Interviewer: The target is Cofilin 1, with the sequence MKVRKSSTPEEVKKRKKAVLFCLSEDKKNIILEEGKEILVGDVGQTVDDPYATFVKMLPDKDCRYALYDATYETKESKKEDLVFIFWAPESAPLKSKMIYASSKDAIKKKLTGIKHELQANCYEEVKDRCTLAEKLGGSAVISLEGKPL

The starting minibinder is GEEALLIIRSPKDPLEQMMRGLDPDAREVLLAILEGDSDDDEVIERAFMRALRREARGFRSKREAYEYYRRHFRFPEIERELREFLQ

Modelled complex:
Amino acid sequence: MKVRKSSTPEEVKKRKKAVLFCLSEDKKNIILEEGKEILVGDVGQTVDDPYATFVKMLPDKDCRYALYDATYETKESKKEDLVFIFWAPESAPLKSKMIYASSKDAIKKKLTGIKHELQANCYEEVKDRCTLAEKLGGSAVISLEGKPL
Amino acid sequence: GEEALLIIRSPKDPLEQMMRGLDPDAREVLLAILEGDSDDDEVIERAFMRALRREARGFRSKREAYEYYRRHFRFPEIERELREFLQ
Repeated sequence: MKVRKSSTPEEVKKRKKAVLFCLSEDKKNIILEEGKEILVGDVGQTVDDPYATFVKMLPDKDCRYALYDATYETKESKKEDLVFIFWAPESAPLKSKMIYASSKDAIKKKLTGIKHELQANCYEEVKDRCTLAEKLGGSAVISLEGKPL
Repeated sequence: GEEALLIIRSPKDPLEQMMRGLDPDAREVLLAILEGDSDDDEVIERAFMRALRREARGFRSKREAYEYYRRHFRFPEIERELREFLQ
């Protein structure tokens, strides 16, 4: 489903820049993780570096799915693409990794507008902005979130 | 930009509904893991490999099964098992 007229400055500020999904306690549902979001309006206000802030939201001992609305530049233009991230760190329980891996395609089918997908297994991998940049457009990408690569 | 649309639906999807969207081979793996009701990695790994060997007979070759499961279950702790299955 597409939101066609969400273009007022106030509506834009409330858009999600980043969110996390997790399994419910009974492992039967994929839910939004409360308190784990970045709003577009936060960027430049309470959030200086939205990608770094997003990476800090990722737990070291469990899996998550994430949606991250990446703003990036090529030599020709500034772009904005929705990225689906499967966070599966090495320290996560194998059971958790298996449940999330099995459920990934089902959750993706319920989400609209995903342009890129990334699996990350350690903080070093996801902290490296070049990892995401390669998925967004490879060597054509010259900046991510206003920071040169 | 214009196509960057974030739609987050409230979860009302019980495990049943989520599983209906799964590829049949992934569904069998998930069922085996959950049915075992254990958090022990060795138990989980054995359940995964049992499900994989059962479902792999539906693929054209061991290589195709290996590529499928490696793509979907990309974790170091099972990579050895997957390579041995391939051989």

Designer: All structures and effects on binding here are computed estimates, and none has been tested by experiment.

Interviewer: The first step is F75M, in a binder loop. What happens?

Designer: Predicted binding is far weaker, so the starting design remains the parent. Phe75 lies against the target's Phe86, Lys97 and Ala101, whereas the methionine variant has no reliable docked position. Methionine is hydrophobic too, so the site probably needs the breadth and rigidity of a ring.

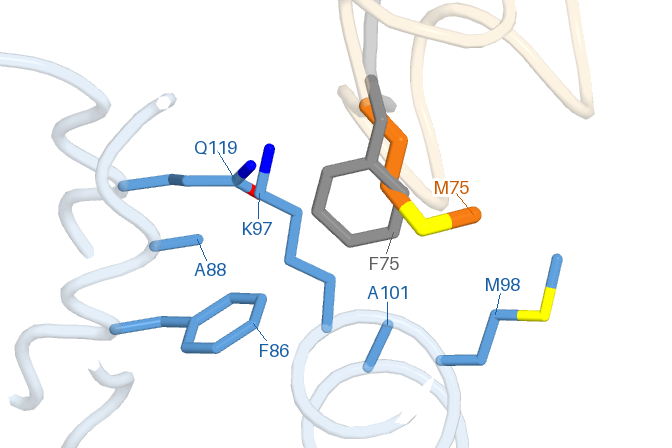
F75M beside target Phe86, Lys97 and Ala101, with the old side chain gray, the new one orange and target residues blue. Throughout, dashed lines are the polar contacts of just the one model drawn; a bond that most other predictions lack is treated as absent in the text.

Interviewer: What about L6F in helix 1, with F48E in helix 4?

Designer: The pair is predicted to destabilize the complex greatly and is dropped. Leu6 touches target Lys16 and Leu67, and Phe48 covers target Met98, but the variant cannot be placed with confidence. A charge beside Met98 could be costly, as could extra bulk at position 6.

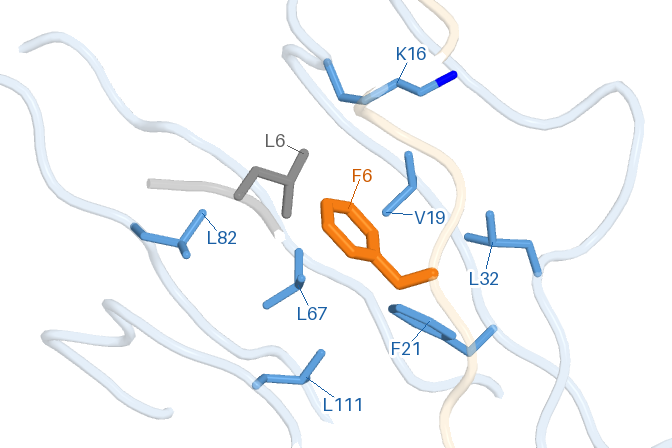
L6F overlaid on the parent's pose, near target Lys16 and Leu67.

Interviewer: And S38R, in the loop after helix 3?

Designer: It is much less likely to bind, by the model, and is discarded. The Ser38 backbone hydrogen-bonds to target Lys95, while arginine leaves the docking uncertain. A long, positive side chain may repel that lysine or disturb the loop, where binder Asp39 also forms a salt bridge to it.

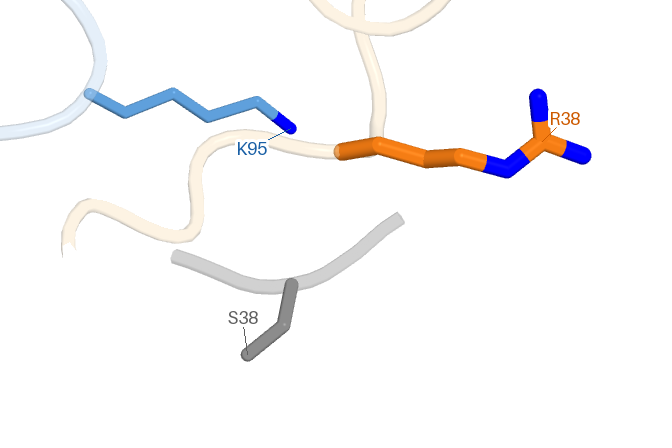
S38R overlaid on the parent's pose, beside target Lys95.

Interviewer: How does F48H fare with I78L, in helix 6?

Designer: The modelled interaction gets far weaker, and the parent stays. Phe48 and Ile78 both meet target Met98, with Ile78 also reaching Leu94. No dependable arrangement emerges for the variant. Histidine is more polar and leucine branches differently, so either could spoil the hydrophobic fit.

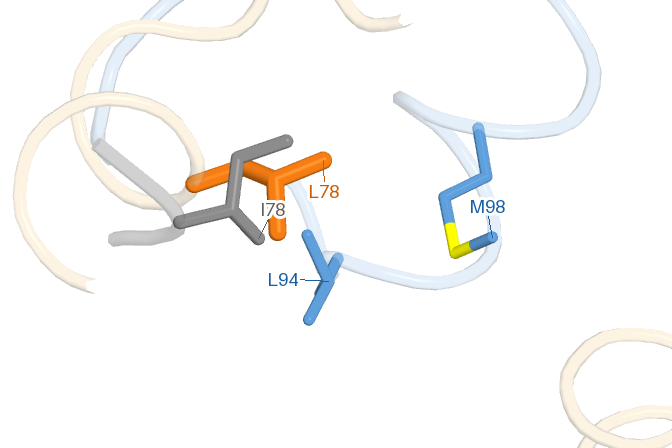
I78L with target Leu94 and Met98.

Interviewer: What does M18L do in helix 2?

Designer: Predicted binding is essentially unchanged, and it is not adopted. Leucine rests against target Ile30 as methionine does, suggesting that either nonpolar side chain serves here.

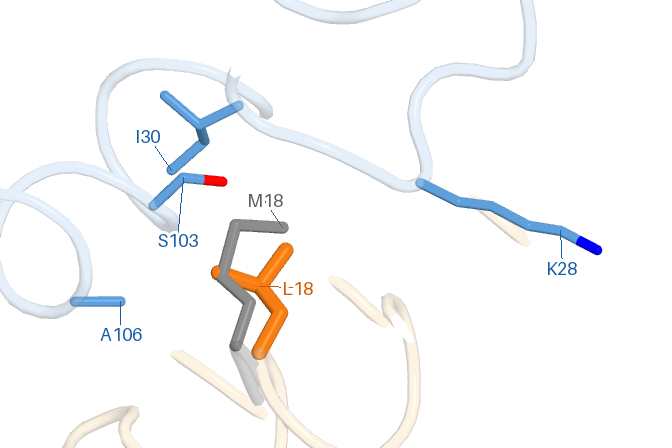
M18L near target Lys28, Ile30 and Ala106.

Interviewer: Next is I8W in helix 1, with R74L in a loop.

Designer: That is computed to be unfavorable, so neither is kept. Ile8 contacts target Phe21 and Leu32, but the larger tryptophan lies against Ile30, Ile107 and Lys110 instead. Leu74 only grazes target Gln119 and Asn121, without the backbone hydrogen bond Arg74 makes to Gln119. Either difference could account for the decline.

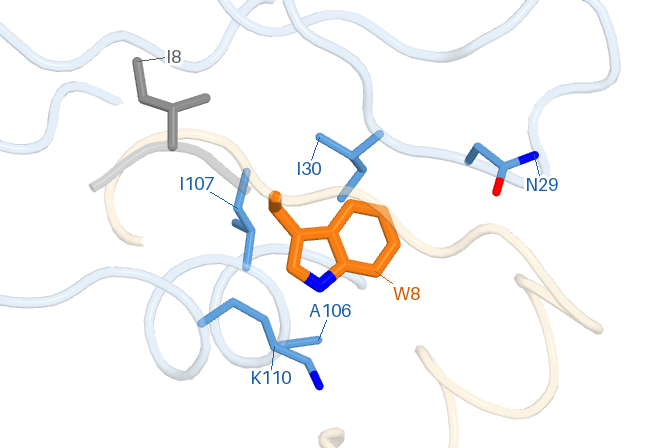
I8W near target Ile30, Ile107 and Lys110, with the parent overlaid on the variant's pose.

Interviewer: What if L22R, I33V and R74E come together?

Designer: Predicted binding is weaker, and the set is left behind. The binder shifts, and loop residue 22 gives up its contact with target Ser103. Val33, in helix 3, still meets target Lys95 and Met98, and Glu74 retains the backbone bond to Gln119. That bond therefore does not require arginine, but the cause of the decline is unresolved.

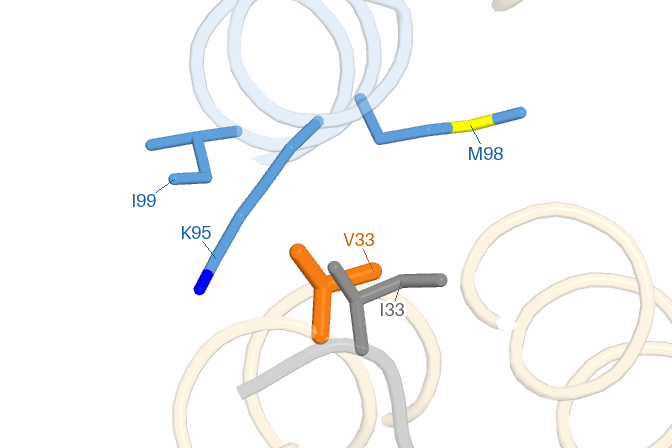
I33V beside target Lys95, Met98 and Ile99.

Interviewer: And M18L combined with F73M and R74Y?

Designer: This is predicted to destabilize the complex severely, so the parent stands. The variant finds no convincing placement. Since M18L alone is neutral, suspicion falls on the loop substitutions. Phe73 spans target Met98, Ala101 and Ser102, which methionine may cover poorly, though tyrosine could also upset the neighboring bond to Gln119.

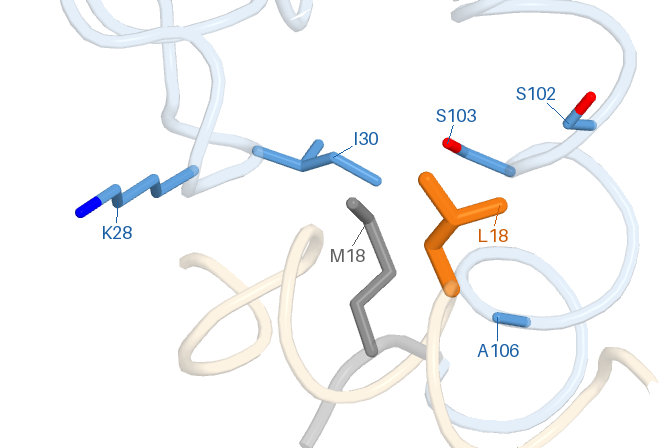
M18L overlaid on the parent's pose, near target Ile30, Ser103 and Ala106.

Interviewer: How about P11G, L34N and F75L?

Designer: The design is far less likely to bind, by the model, and is set aside. In the parent, Pro11 meets target Ile31, Leu34 meets Ile99, and Phe75 sits by Phe86. The variant's docking is unreliable. Losing the ring at 75 echoes the first step, but a polar residue at 34 or a looser loop at 11 may also contribute.

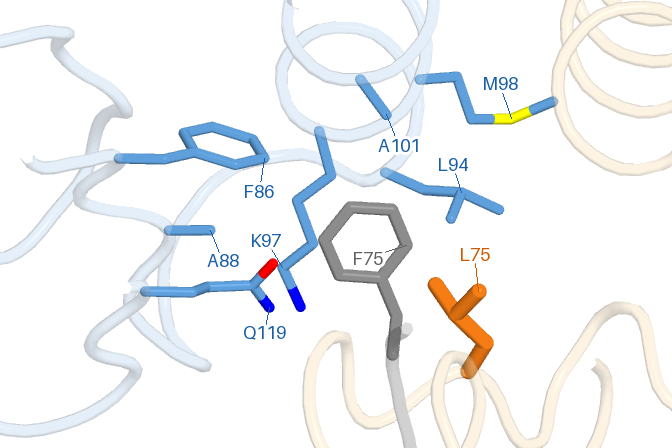
F75L among target Phe86, Lys97, Met98 and Ala101.

Interviewer: What comes of A4P and I7L in helix 1, plus A26L in helix 3?

Designer: Predicted binding is stronger, and this becomes the parent. The contacts do not explain it. Position 4 loses a faint touch with target Asp69, position 7 leaves Thr112, and position 26 still only brushes Ser102. Proline might reshape the binder's N-terminal stretch, but no single substitution can be credited.

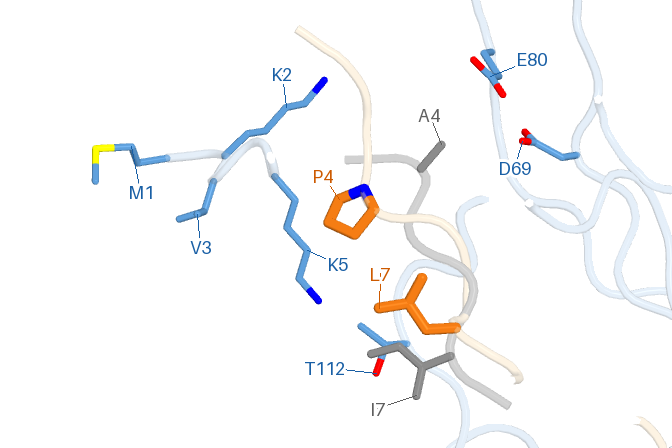
I7L and A4P near target Asp69, Glu80 and Thr112.

Interviewer: From that parent, what do P11L and L26N give?

Designer: The modelled interaction gets weaker, so Pro11 and Leu26 stay. The binder moves, and position 11 trades a glancing contact with target Leu32 for equally faint ones with Phe21 and Leu67. Asn26 sits more firmly against target Ser102, but that does not make the pair beneficial.

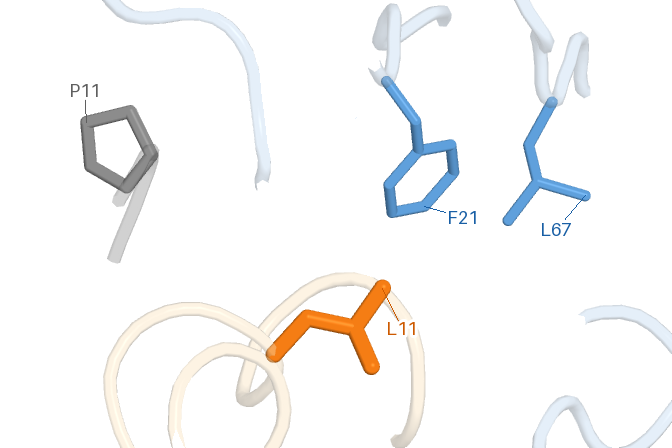
P11L near target Phe21 and Leu67, with the parent overlaid on the variant's pose.

Interviewer: What about L22A alone?

Designer: It is computed to be about neutral and is not retained. Leu22 now lies against target Ala106, which alanine scarcely reaches. Elsewhere, binder Glu16 gains a salt bridge to target Lys110, while binder Pro14 and Met18 pick up target Asn29 and Leu23, respectively. These gains may offset the smaller side chain.

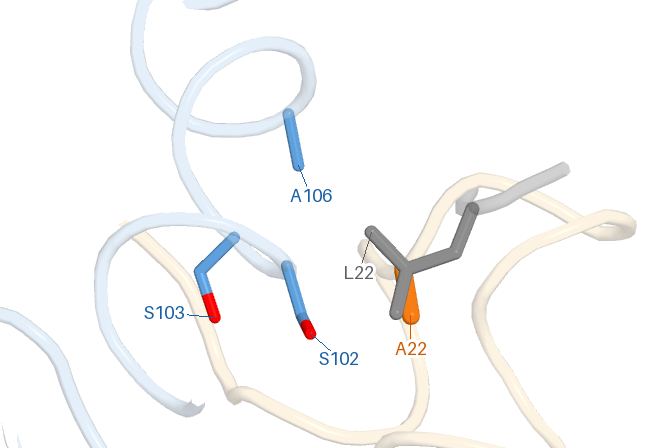
L22A beside target Ser102, Ser103 and Ala106.

Interviewer: And P76V, in helix 6?

Designer: It is computed to be strongly unfavorable, and proline stays. Pro76 has no lasting contact with the target, whereas valine reaches Leu94, Lys97 and Met98. Other contacts appear too, but binder Ile78 loses target Leu94. Proline may hold the backbone in a shape that positions its neighbors, a role that added contacts would not replace.

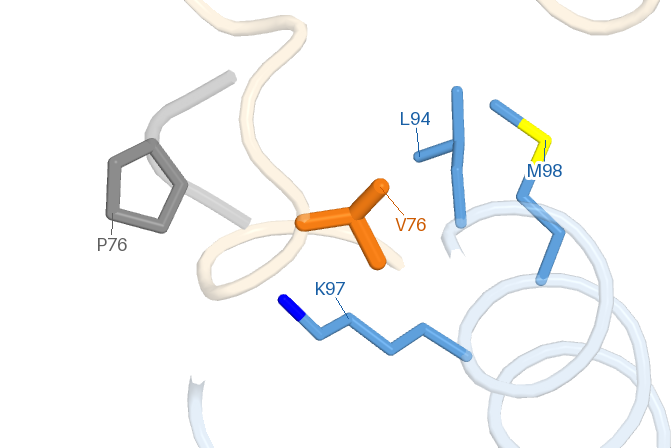
P76V near target Leu94, Lys97 and Met98, with the parent overlaid on the variant's pose.

Interviewer: What happens with D13E, I44D and E77D?

Designer: Predicted binding is much weaker, so all are dropped. No trustworthy complex emerges. In this parent, Asp13 makes no consistent target contact, but Ile44 in helix 4 lies against target Leu94 and Lys95. Glu77 also meets Leu94 and forms a salt bridge with target Lys97. Aspartate could put an unwelcome charge against Leu94 at position 44, or fall short of Lys97 at 77.

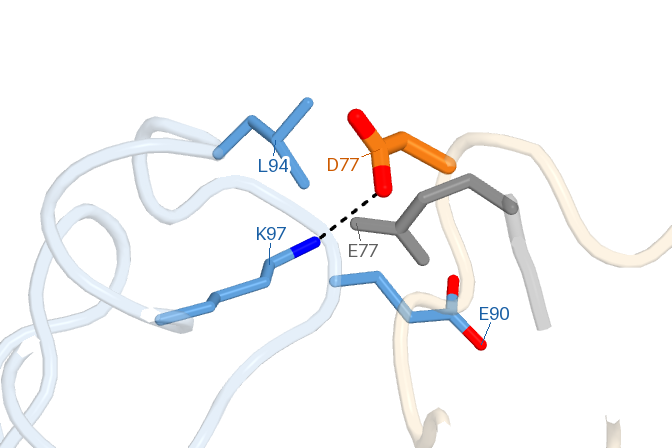
E77D with target Glu90, Leu94 and Lys97.

Interviewer: How does E2L do, at the binder's N-terminus?

Designer: It is predicted to stabilize the complex and joins the parent. Glu2 sits near target Glu80, so removing its negative charge plausibly relieves repulsion. Leu2 itself has no persistent contact here, but binder Leu5 gains target Lys17 and Leu67, and binder Leu6 gains target Arg15.

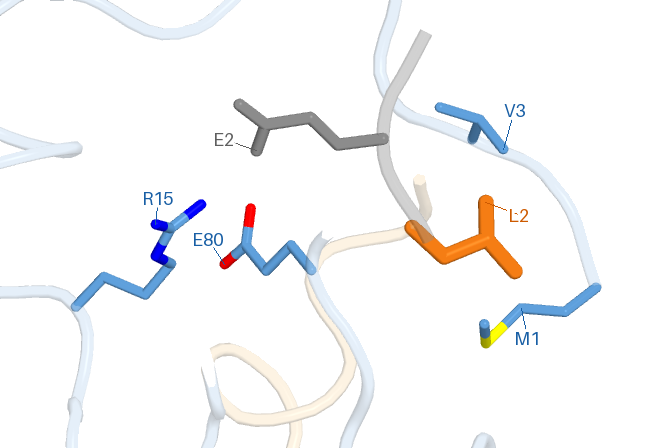
E2L near target Val3, Arg15 and Glu80.

Interviewer: What about P11G with D13I, in the binder's short strand?

Designer: The design is more likely to bind, by the model, and becomes the parent. Pro11 only skims target Phe21, Ile30 and Ile31, whereas Gly11 makes a backbone-to-backbone hydrogen bond with Leu32. Glycine has the amide hydrogen that proline lacks, and its flexibility may help it align with the target's strand.

Asp13 has by now acquired a backbone bond to target Ile30 and a salt bridge with Lys110. Isoleucine keeps the bond and gives up the bridge, lying against both Ile107 and Lys110. Binder Gly1 and Leu2 also gain backbone bonds, while Leu5 loses contacts. The two substitutions share the credit.

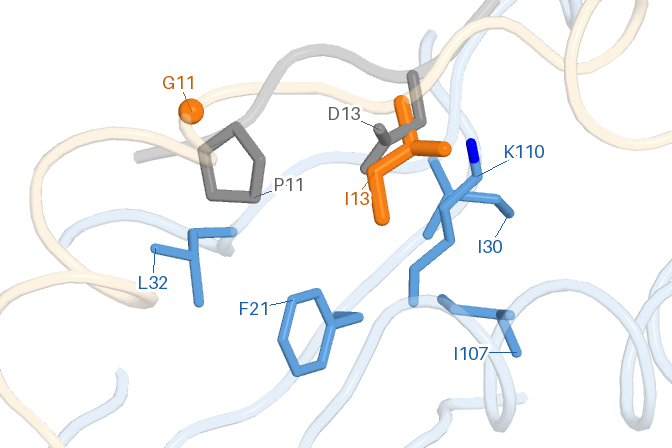
D13I and P11G beside target Ile30, Leu32, Ile107 and Lys110.

Interviewer: And L2G, Q17D and D37W together?

Designer: The modelled interaction gets much weaker, and the parent is kept. Leu2 now nestles among target Lys16, Val19, Leu67 and Leu82, with a backbone bond to Lys16. Glycine holds none of these, the binder shifts, and Gly1 loses its bonds to target Asp69 and Glu80. Positions 17 and 37 lose only faint contacts, with target Lys110 and Lys95, so L2G is the likeliest cause, though it is not isolated.

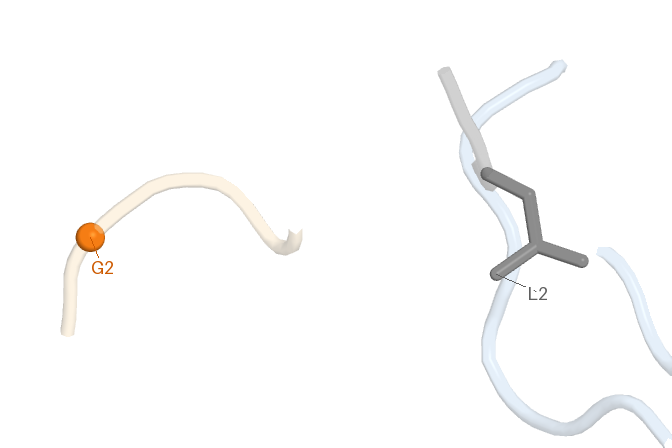
L2G with the parent overlaid on the variant's pose and no target residue near enough to draw.

Interviewer: What does L15F do in helix 2?

Designer: Predicted binding stays about level, so leucine remains. Phenylalanine preserves the contacts with target Leu23, Lys28 and Ile30, including the backbone bond to Lys28, and adds Ile99. However, binder Ile33 loses Ile99 and binder Gly21 loses its bond to target Lys109. The ring seems to redistribute contacts without net benefit.

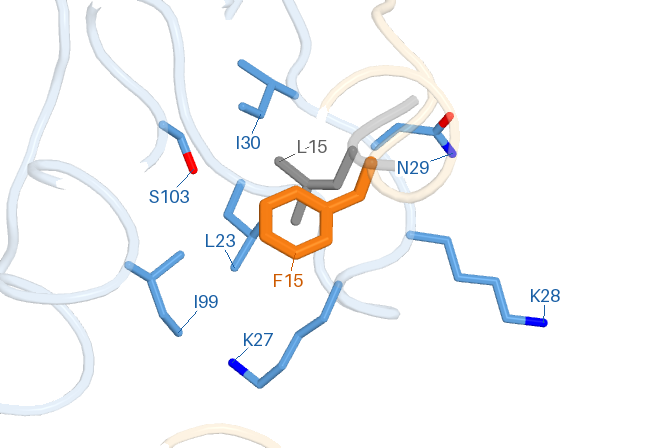
L15F among target Leu23, Lys28, Ile30 and Ile99.

Interviewer: Which design comes out best overall?

Designer: The one carrying E2L, A4P, I7L, P11G, D13I and A26L. Its predicted binding is far stronger than the starting design's, and its interface is modelled with confidence.

Its sequence is GLEPLLLIRSGKIPLEQMMRGLDPDLREVLLAILEGDSDDDEVIERAFMRALRREARGFRSKREAYEYYRRHFRFPEIERELREFLQ

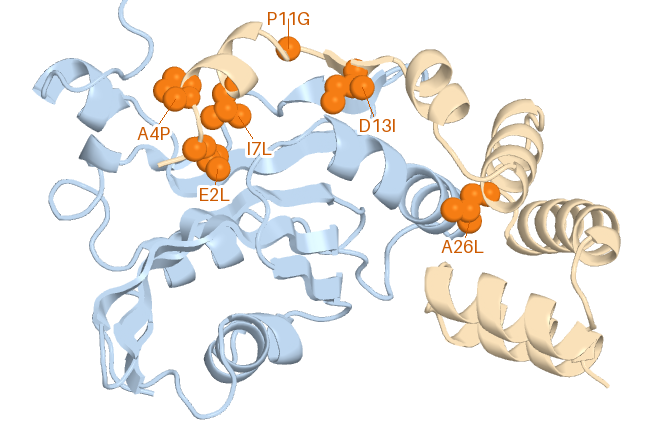
The whole final complex, with the target pale blue, the binder pale orange and side chains that differ from the start as orange spheres.

Interviewer: What does this target want from a binder?

Designer: The predictions favor hydrophobic coverage of the target helix bearing Leu94, Met98, Ile99 and Ala101. Binder Phe48, Phe73 and Phe75 supply rings, and Leu30, Ile33, Leu34, Ile44 and Ile78 supply aliphatic bulk. The case for a ring is clearest at 75, where it is tested alone. Acidic binder residues Asp39 and Glu77 pair with target Lys95 and Lys97.

They also favor backbone pairing along target Lys28, Ile30 and Leu32, made by binder Leu15, Ile13 and Gly11, with nonpolar side chains at 13, 15 and 18. There is some latitude, since Phe15, Leu18 and Ala22 are each tolerated. At binder position 2, leucine suits the patch around target Val19, Leu67 and Leu82.

The predictions argue against an acid near target Glu80, arginine at binder position 38, and trading Pro76 for valine despite the extra contacts. Polar replacements on the hydrophobic face also look risky, although they are only tested in combinations.